# Reading an antibody interface on a DUF2171 protein

A loop glutamate is the hallmark of this site on a DUF2171 domain-containing protein from Roseomonas. Both the heavy chain (HC) and light chain (LC) of an antibody Fv converge on it.

Target: MVDTTMIQEGMAVVDCQGEALGSVDHLGAGRLLLRQGAGPVRPIPLSEVSEVRGEAVVLQLSRSEVQRLKQRPDRESHTEA

Starting design: VH: QVQLQESGPGLVKPSETLSLTCTVSGFTDSDLNWHWVRQAPGKGLEWLGVILGFKYTHYNTPFTSRLTISVDTSKNQFSLKLSSVTAADTAVYYCARSENFILKHWGQGTLVTVSS VL: EIVLTQSPDFQSVTPKEKVTITCRASQSVRRHLHWYQQKPDQSPKLLIKHASTLESGIPSRFSGSGSGTDFTLTINSLEAEDAATYYCQQSFNALRTFGQGTKLEIK

The predicted pose of the binder on its target:
Amino acid sequence: MVDTTMIQEGMAVVDCQGEALGSVDHLGAGRLLLRQGAGPVRPIPLSEVSEVRGEAVVLQLSRSEVQRLKQRPDRESHTEA
Amino acid sequence: QVQLQESGPGLVKPSETLSLTCTVSGFTDSDLNWHWVRQAPGKGLEWLGVILGFKYTHYNTPFTSRLTISVDTSKNQFSLKLSSVTAADTAVYYCARSENFILKHWGQGTLVTVSS
Amino acid sequence: EIVLTQSPDFQSVTPKEKVTITCRASQSVRRHLHWYQQKPDQSPKLLIKHASTLESGIPSRFSGSGSGTDFTLTINSLEAEDAATYYCQQSFNALRTFGQGTKLEIK
Repeated sequence: MVDTTMIQEGMAVVDCQGEALGSVDHLGAGRLLLRQGAGPVRPIPLSEVSEVRGEAVVLQLSRSEVQRLKQRPDRESHTEA
Repeated sequence: QVQLQESGPGLVKPSETLSLTCTVSGFTDSDLNWHWVRQAPGKGLEWLGVILGFKYTHYNTPFTSRLTISVDTSKNQFSLKLSSVTAADTAVYYCARSENFILKHWGQGTLVTVSS
Repeated sequence: EIVLTQSPDFQSVTPKEKVTITCRASQSVRRHLHWYQQKPDQSPKLLIKHASTLESGIPSRFSGSGSGTDFTLTINSLEAEDAATYYCQQSFNALRTFGQGTKLEIK
């Protein structure tokens, strides 16, 4: 079982192939919110986390699968990465 | 207490590969995140990259085509290779470990001069 | 890339003065901003973590404040040994960046 309680803001997020995706913006409601630059965050269900290792969060999704998830517009108050 | 020491050649010719090793003593199970930082003479600190969890590398954008950071956990060693060097790569090179996202432990630094 | 801009670049200071150094981020880094001290011919040393938390073993004359884009390092009653270059550094992104540095010299 992957222990997701160690996930913190600022951790690097990588895809299932180890390719960089962005950083953890924050956590909430059973999801991590992925920051990929200045745009809206992308909610990722914590069930998609395959490993937490050092300051890195590894997803079981590929980059293309992540890109197909909806970004959260967050009432125009969304902060940049 | 974790101690870090950089080692490698102090003089590298232009176009060659700069290769450094960071040897770690006092290693603990939580020592998973290792950075390289450099400082050109008289200049500020420049972050080069990190290896996270002994596996996942992230490099500063100007270095993505030239930089390799690797680890040998059996020897408690981390390595830096920077290819195709020029005089602009002359700097003091530091290895460092992050703890809770901060660069808490630093090596003493080693000067590498790129010159013909 | 998050750019950190420090001010001033250089300051000549008198012992026992209060010194203020600023760091401005090109975008919000929340409280993921850290301060380092580097003395001549030495490696950097952590002073302040997460904007305002003093690292163990650092004298209480050092303090940090700020969040978002504007951060301050304060040295209350400067001592001669505080002559050094000071750097801010952000960990908001996995791609770290440093400020350009602020050099303090004693008059």

Every structure and every effect on binding here is computed, not measured. Numbering is sequential along each chain, and residues without an HC or LC label belong to the target.

That glutamate, E55, forms a salt bridge with LC R96 and hydrogen bonds with HC N33, HC S98 and HC F101. Elsewhere, the heavy chain covers a nonpolar patch around V14, while the light chain meets E9, D25 and R35.

## The loops around E55 and E9

Judge the HC L32S candidate: does binding drop? Prediction: yes, steeply. The leucine in CDR-H1 rests against G54, and serine offers far less nonpolar surface. The candidate cannot be placed reliably, however, so contacts cannot establish the cause.

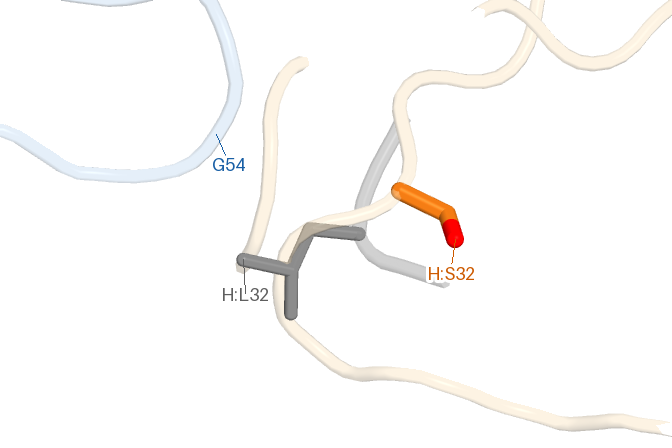
HC L32S beside target G54, with the old side chain gray, the new one orange and the target blue. The close-ups each come from a single predicted structure, whose polar contacts are dashed; the text follows the consensus of the predictions, so the two can differ.

Any binding penalty from LC R30Y? Prediction: yes, a heavy one. This CDR-L1 arginine forms salt bridges with E9 and D25 and hydrogen-bonds to the D25 backbone. Tyrosine yields no dependable pose, plausibly because it brings no positive charge to this acidic pair.

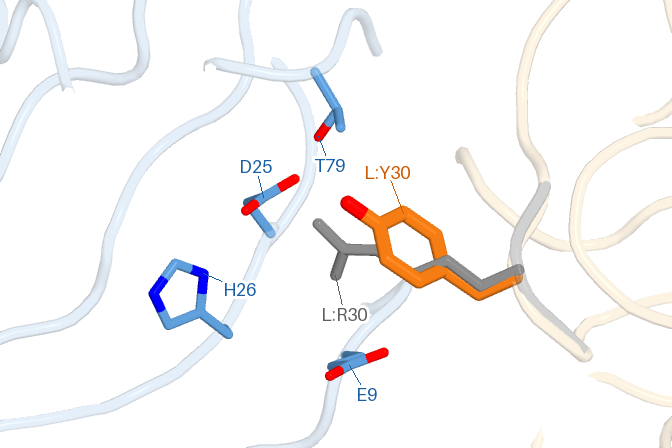
LC R30Y, laid onto the earlier design's pose, with target E9, D25, H26 and T79.

Does HC F101M leave binding intact? Prediction: yes, and it improves it. Methionine in CDR-H3 keeps the contacts with M11 and E55, including the backbone hydrogen bond, and trades Q8 for G10. HC N33 also gains a hydrogen bond to E55. A flexible chain may fit here better than a rigid ring, and the substitution is carried forward.

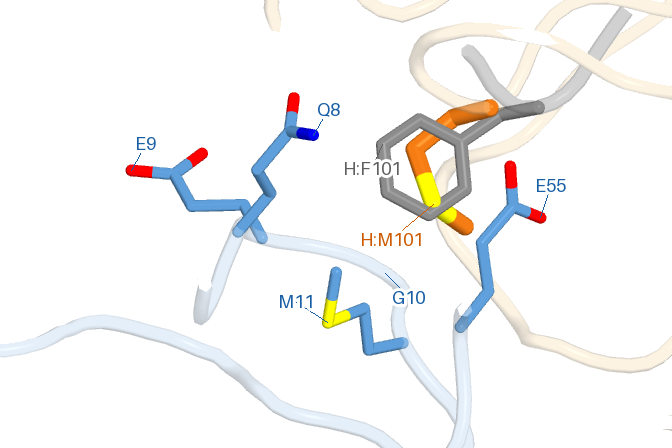
HC F101M with target Q8, G10, M11 and E55.

## CDR-H2 and the nonpolar patch

Does the HC H58I candidate bind less well than the best design so far? Prediction: no, it binds better, and the substitution is kept. Histidine lies against A12 and A20, which isoleucine only grazes. A nonpolar side chain may suit these alanines, but the contacts do not explain the gain.

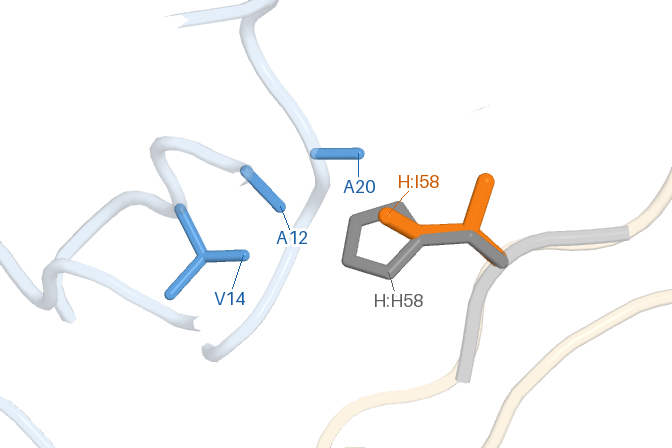
HC H58I with target A12, V14 and A20.

Does HC Y56F improve binding? Prediction: no, it is roughly neutral. Both rings cover V14, G18 and V58, suggesting that the hydroxyl adds little. Tyrosine stays.

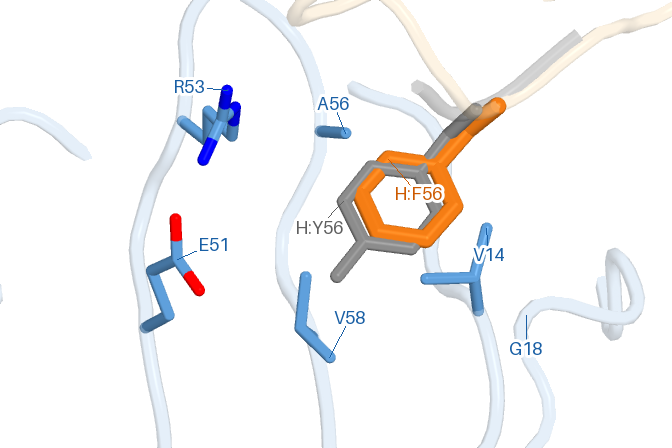
HC Y56F with target V14, G18, E51 and V58.

## The light chain against E9, D25 and R35

Consider LC S91I: does binding fall? Prediction: yes, sharply. Serine in CDR-L3 just brushes E9 and G10. Isoleucine brushes only G10, and LC A94 loses its backbone hydrogen bond to that glycine. These modest changes hardly explain the fall, though a bulky branched residue may crowd the loop.

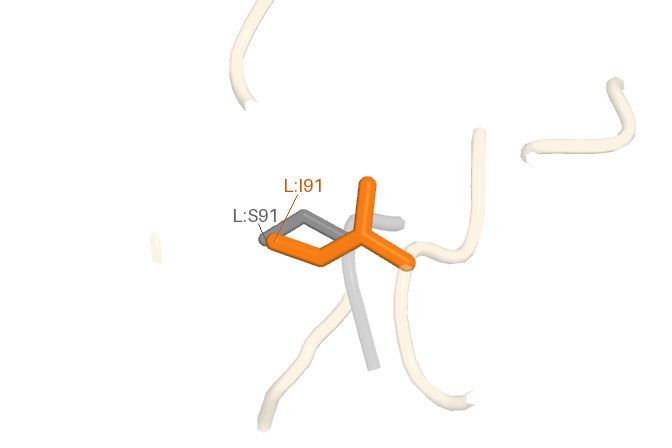
LC S91I, with no target residue close enough to be drawn.

Is there a binding cost to LC F92T? Prediction: yes, a clear one. Phenylalanine leans on R35 and hydrogen-bonds to it through the backbone. Threonine loses both interactions, merely skimming G10, S23 and V24, and the bond from LC N93 to R35 goes too. It may be too short to support the arginine.

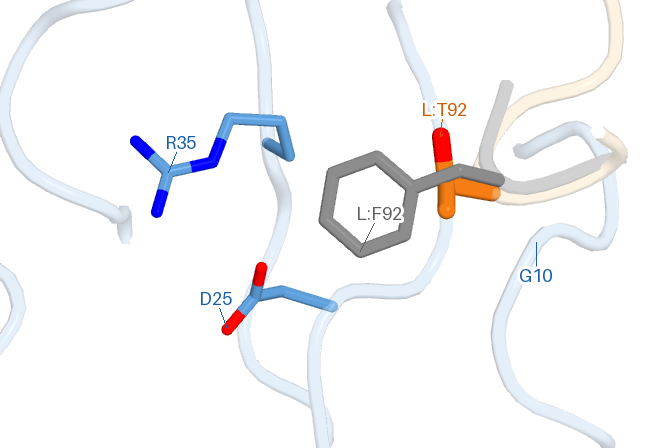
LC F92T with target G10, D25 and R35.

Does binding survive LC F92H? Prediction: yes, essentially untouched. Histidine preserves the packing and backbone bond with R35 and adds another hydrogen bond to it. Taken with threonine, this suggests that a flat ring is what counts. Phenylalanine stays.

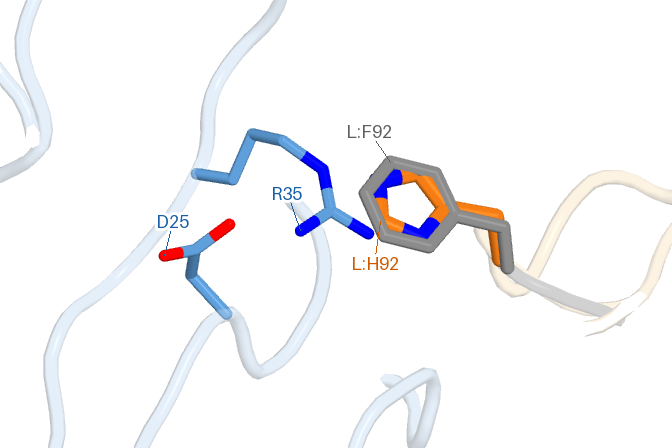
LC F92H with target D25 and R35.

Does the LC R30M candidate bind less well than the best design so far? Prediction: yes, far less well. Both salt bridges and the bond to the D25 backbone vanish, leaving faint contact with E9 and H26. Length without charge seems insufficient.

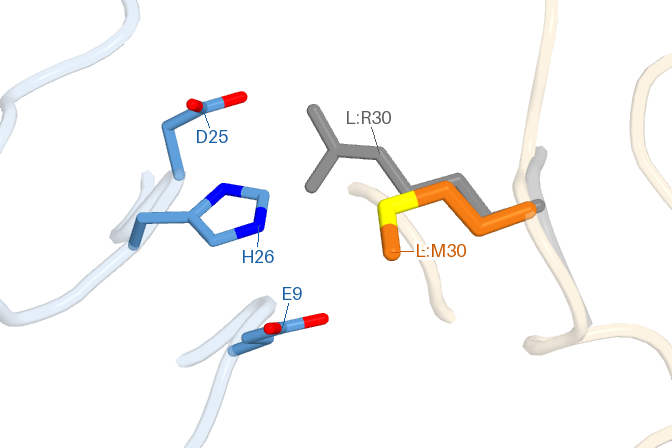
LC R30M with target E9, D25 and H26.

## Around R53 and across to R35

Does HC L52Y strengthen binding? Prediction: no, it is about the same. Tyrosine keeps leucine's contacts with E55 and A56 and also reaches A12. There appears to be room for a ring but no reward for it, so leucine remains.

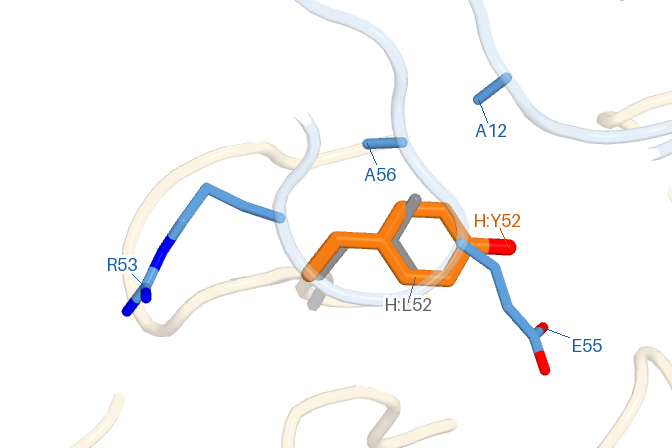
HC L52Y with target A12, R53, E55 and A56.

Judge HC G53Y/LC R30K: does binding drop? Prediction: yes, a long way. Lysine retains the salt bridges with E9 and D25. Tyrosine replaces glycine's backbone bond to R53 with packing and a different hydrogen bond, while HC Y56 slips off V58. A large side chain may distort CDR-H2, or lysine may be a poor stand-in for arginine; the pair cannot tell us which.

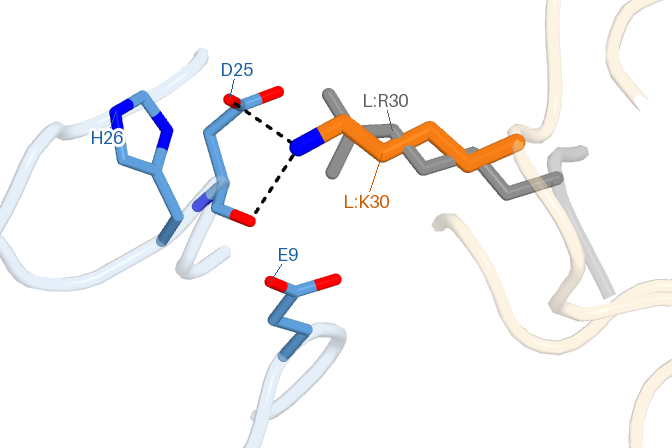
LC R30K with target E9, D25 and H26.

Any binding penalty from LC H32N/N93D? Prediction: none, and no bonus either. The new asparagine keeps histidine's hydrogen bond to E9 but not its packing. The aspartate bonds to S23, where LC N93 bonds to R35. Neither substitution is adopted from this candidate.

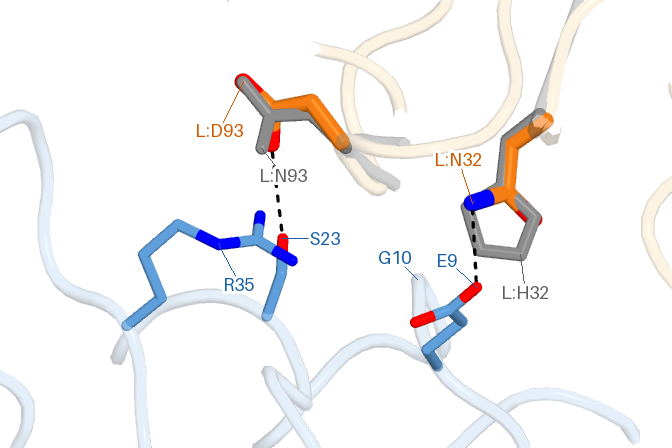
LC H32N/N93D with target E9, G10, S23 and R35.

Does HC Y56M leave binding intact? Prediction: no, it badly impairs it. Methionine holds V14 and picks up A56 but gives up G18 and V58, and HC G53 loses its backbone bond to R53. Since phenylalanine is tolerated, this patch probably needs the breadth of an aromatic ring.

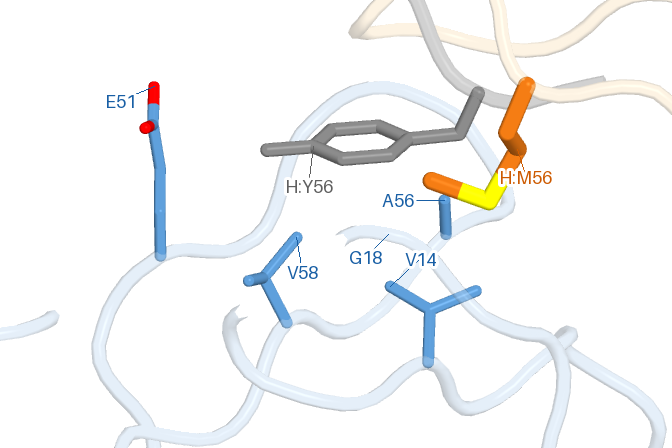
HC Y56M with target V14, G18, A56 and V58.

Does HC F54Q/LC N93L bind less well than the best design so far? Prediction: no, just as well. Phenylalanine only grazes R53, and glutamine makes no lasting contact. Leucine swaps asparagine's hydrogen bond to R35 for packing against it. Both positions seem permissive, and the pair is set aside.

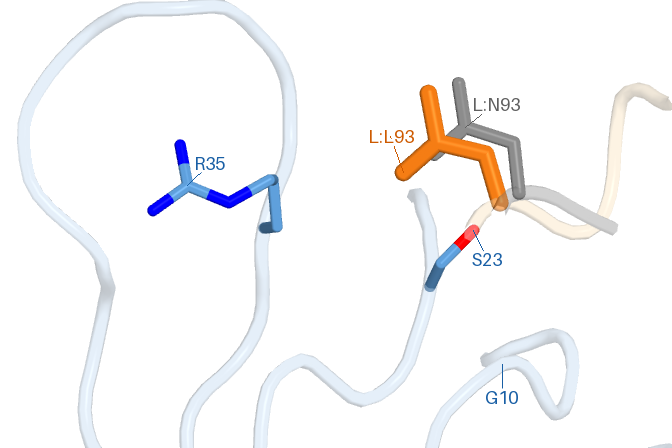
LC N93L with target G10, S23 and R35.

Does HC W34I/LC N93D improve binding? Prediction: yes, and both substitutions are carried forward. Aspartate again exchanges the R35 hydrogen bond for one to S23, while neither residue at HC 34 steadily touches the target. HC K55 and HC Y56 now settle against R53, and LC F92 against E9, though HC L32 leaves G54. Isoleucine may reposition the loops from within, but neither substitution is tested alone, so neither can claim the gain.

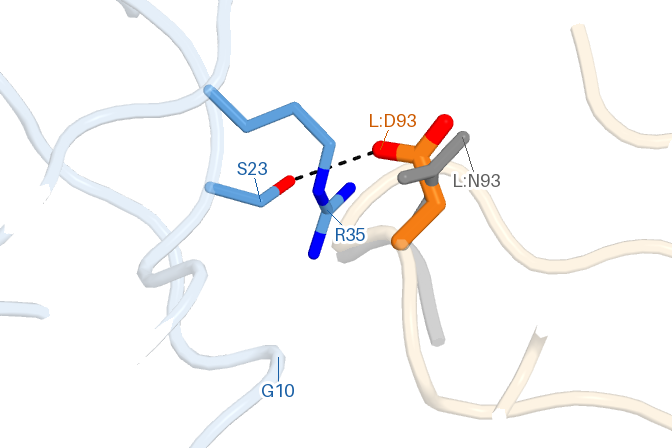
LC N93D with target G10, S23 and R35.

## The CDR-L1 rim and the E55 loop

Consider LC S28D: does binding fall? Prediction: no, it holds steady. Neither serine nor aspartate makes a persistent target contact, which probably explains why the added charge matters little. Serine stays.

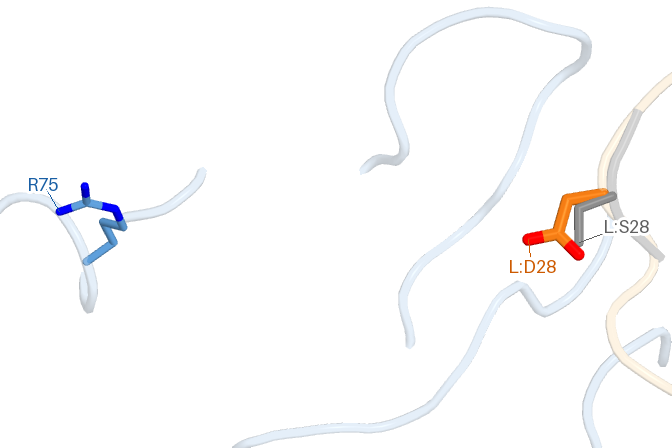
LC S28D with target R75.

Is there a binding cost to HC N33R/G53W? Prediction: yes, a large one. Arginine gains a salt bridge with E55 but loses asparagine's contact with G54 and its bond to the E55 backbone. Tryptophan lies against E51 and R53 without glycine's backbone bond, and HC K55 and HC Y56 lose R53. Both candidates that enlarge HC G53 fare badly, which casts suspicion on bulk there without isolating it.

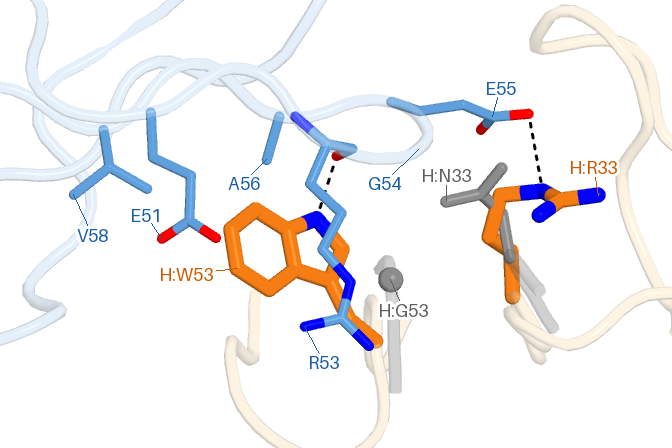
HC N33R/G53W with target E51, R53, G54 and E55.

## The whole interface

The best design overall carries HC W34I/H58I/F101M and LC N93D, and it is predicted to bind far better than the start, with a confidently modelled interface.

Final design: VH: QVQLQESGPGLVKPSETLSLTCTVSGFTDSDLNIHWVRQAPGKGLEWLGVILGFKYTIYNTPFTSRLTISVDTSKNQFSLKLSSVTAADTAVYYCARSENMILKHWGQGTLVTVSS VL: EIVLTQSPDFQSVTPKEKVTITCRASQSVRRHLHWYQQKPDQSPKLLIKHASTLESGIPSRFSGSGSGTDFTLTINSLEAEDAATYYCQQSFDALRTFGQGTKLEIK

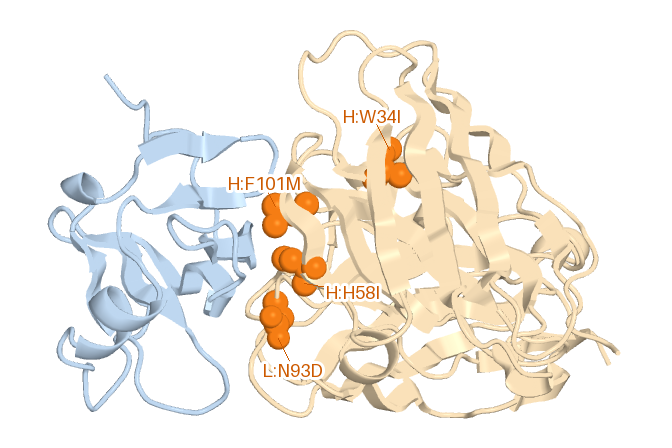
The final complex, with the target pale blue, the binder pale orange and side chains that differ from the start as orange spheres.

What does this target want? The predictions favor a binder that surrounds E55 with a positive charge at LC 96, small hydrogen-bonding residues at HC 33 and HC 98, and a flexible methionine at HC 101. They favor arginine at LC 30 for E9 and D25, an aromatic ring at HC 56 over V14, G18 and V58, and another ring at LC 92 against R35. Isoleucine is preferred to histidine at HC 58, while HC I34 and LC D93 are supported only as a pair.

The predictions argue against an uncharged residue at LC 30, losing either ring, shrinking HC L32 to serine or enlarging LC S91 to isoleucine. Less certainly, they also discourage bulk in place of HC G53, even when it adds contacts.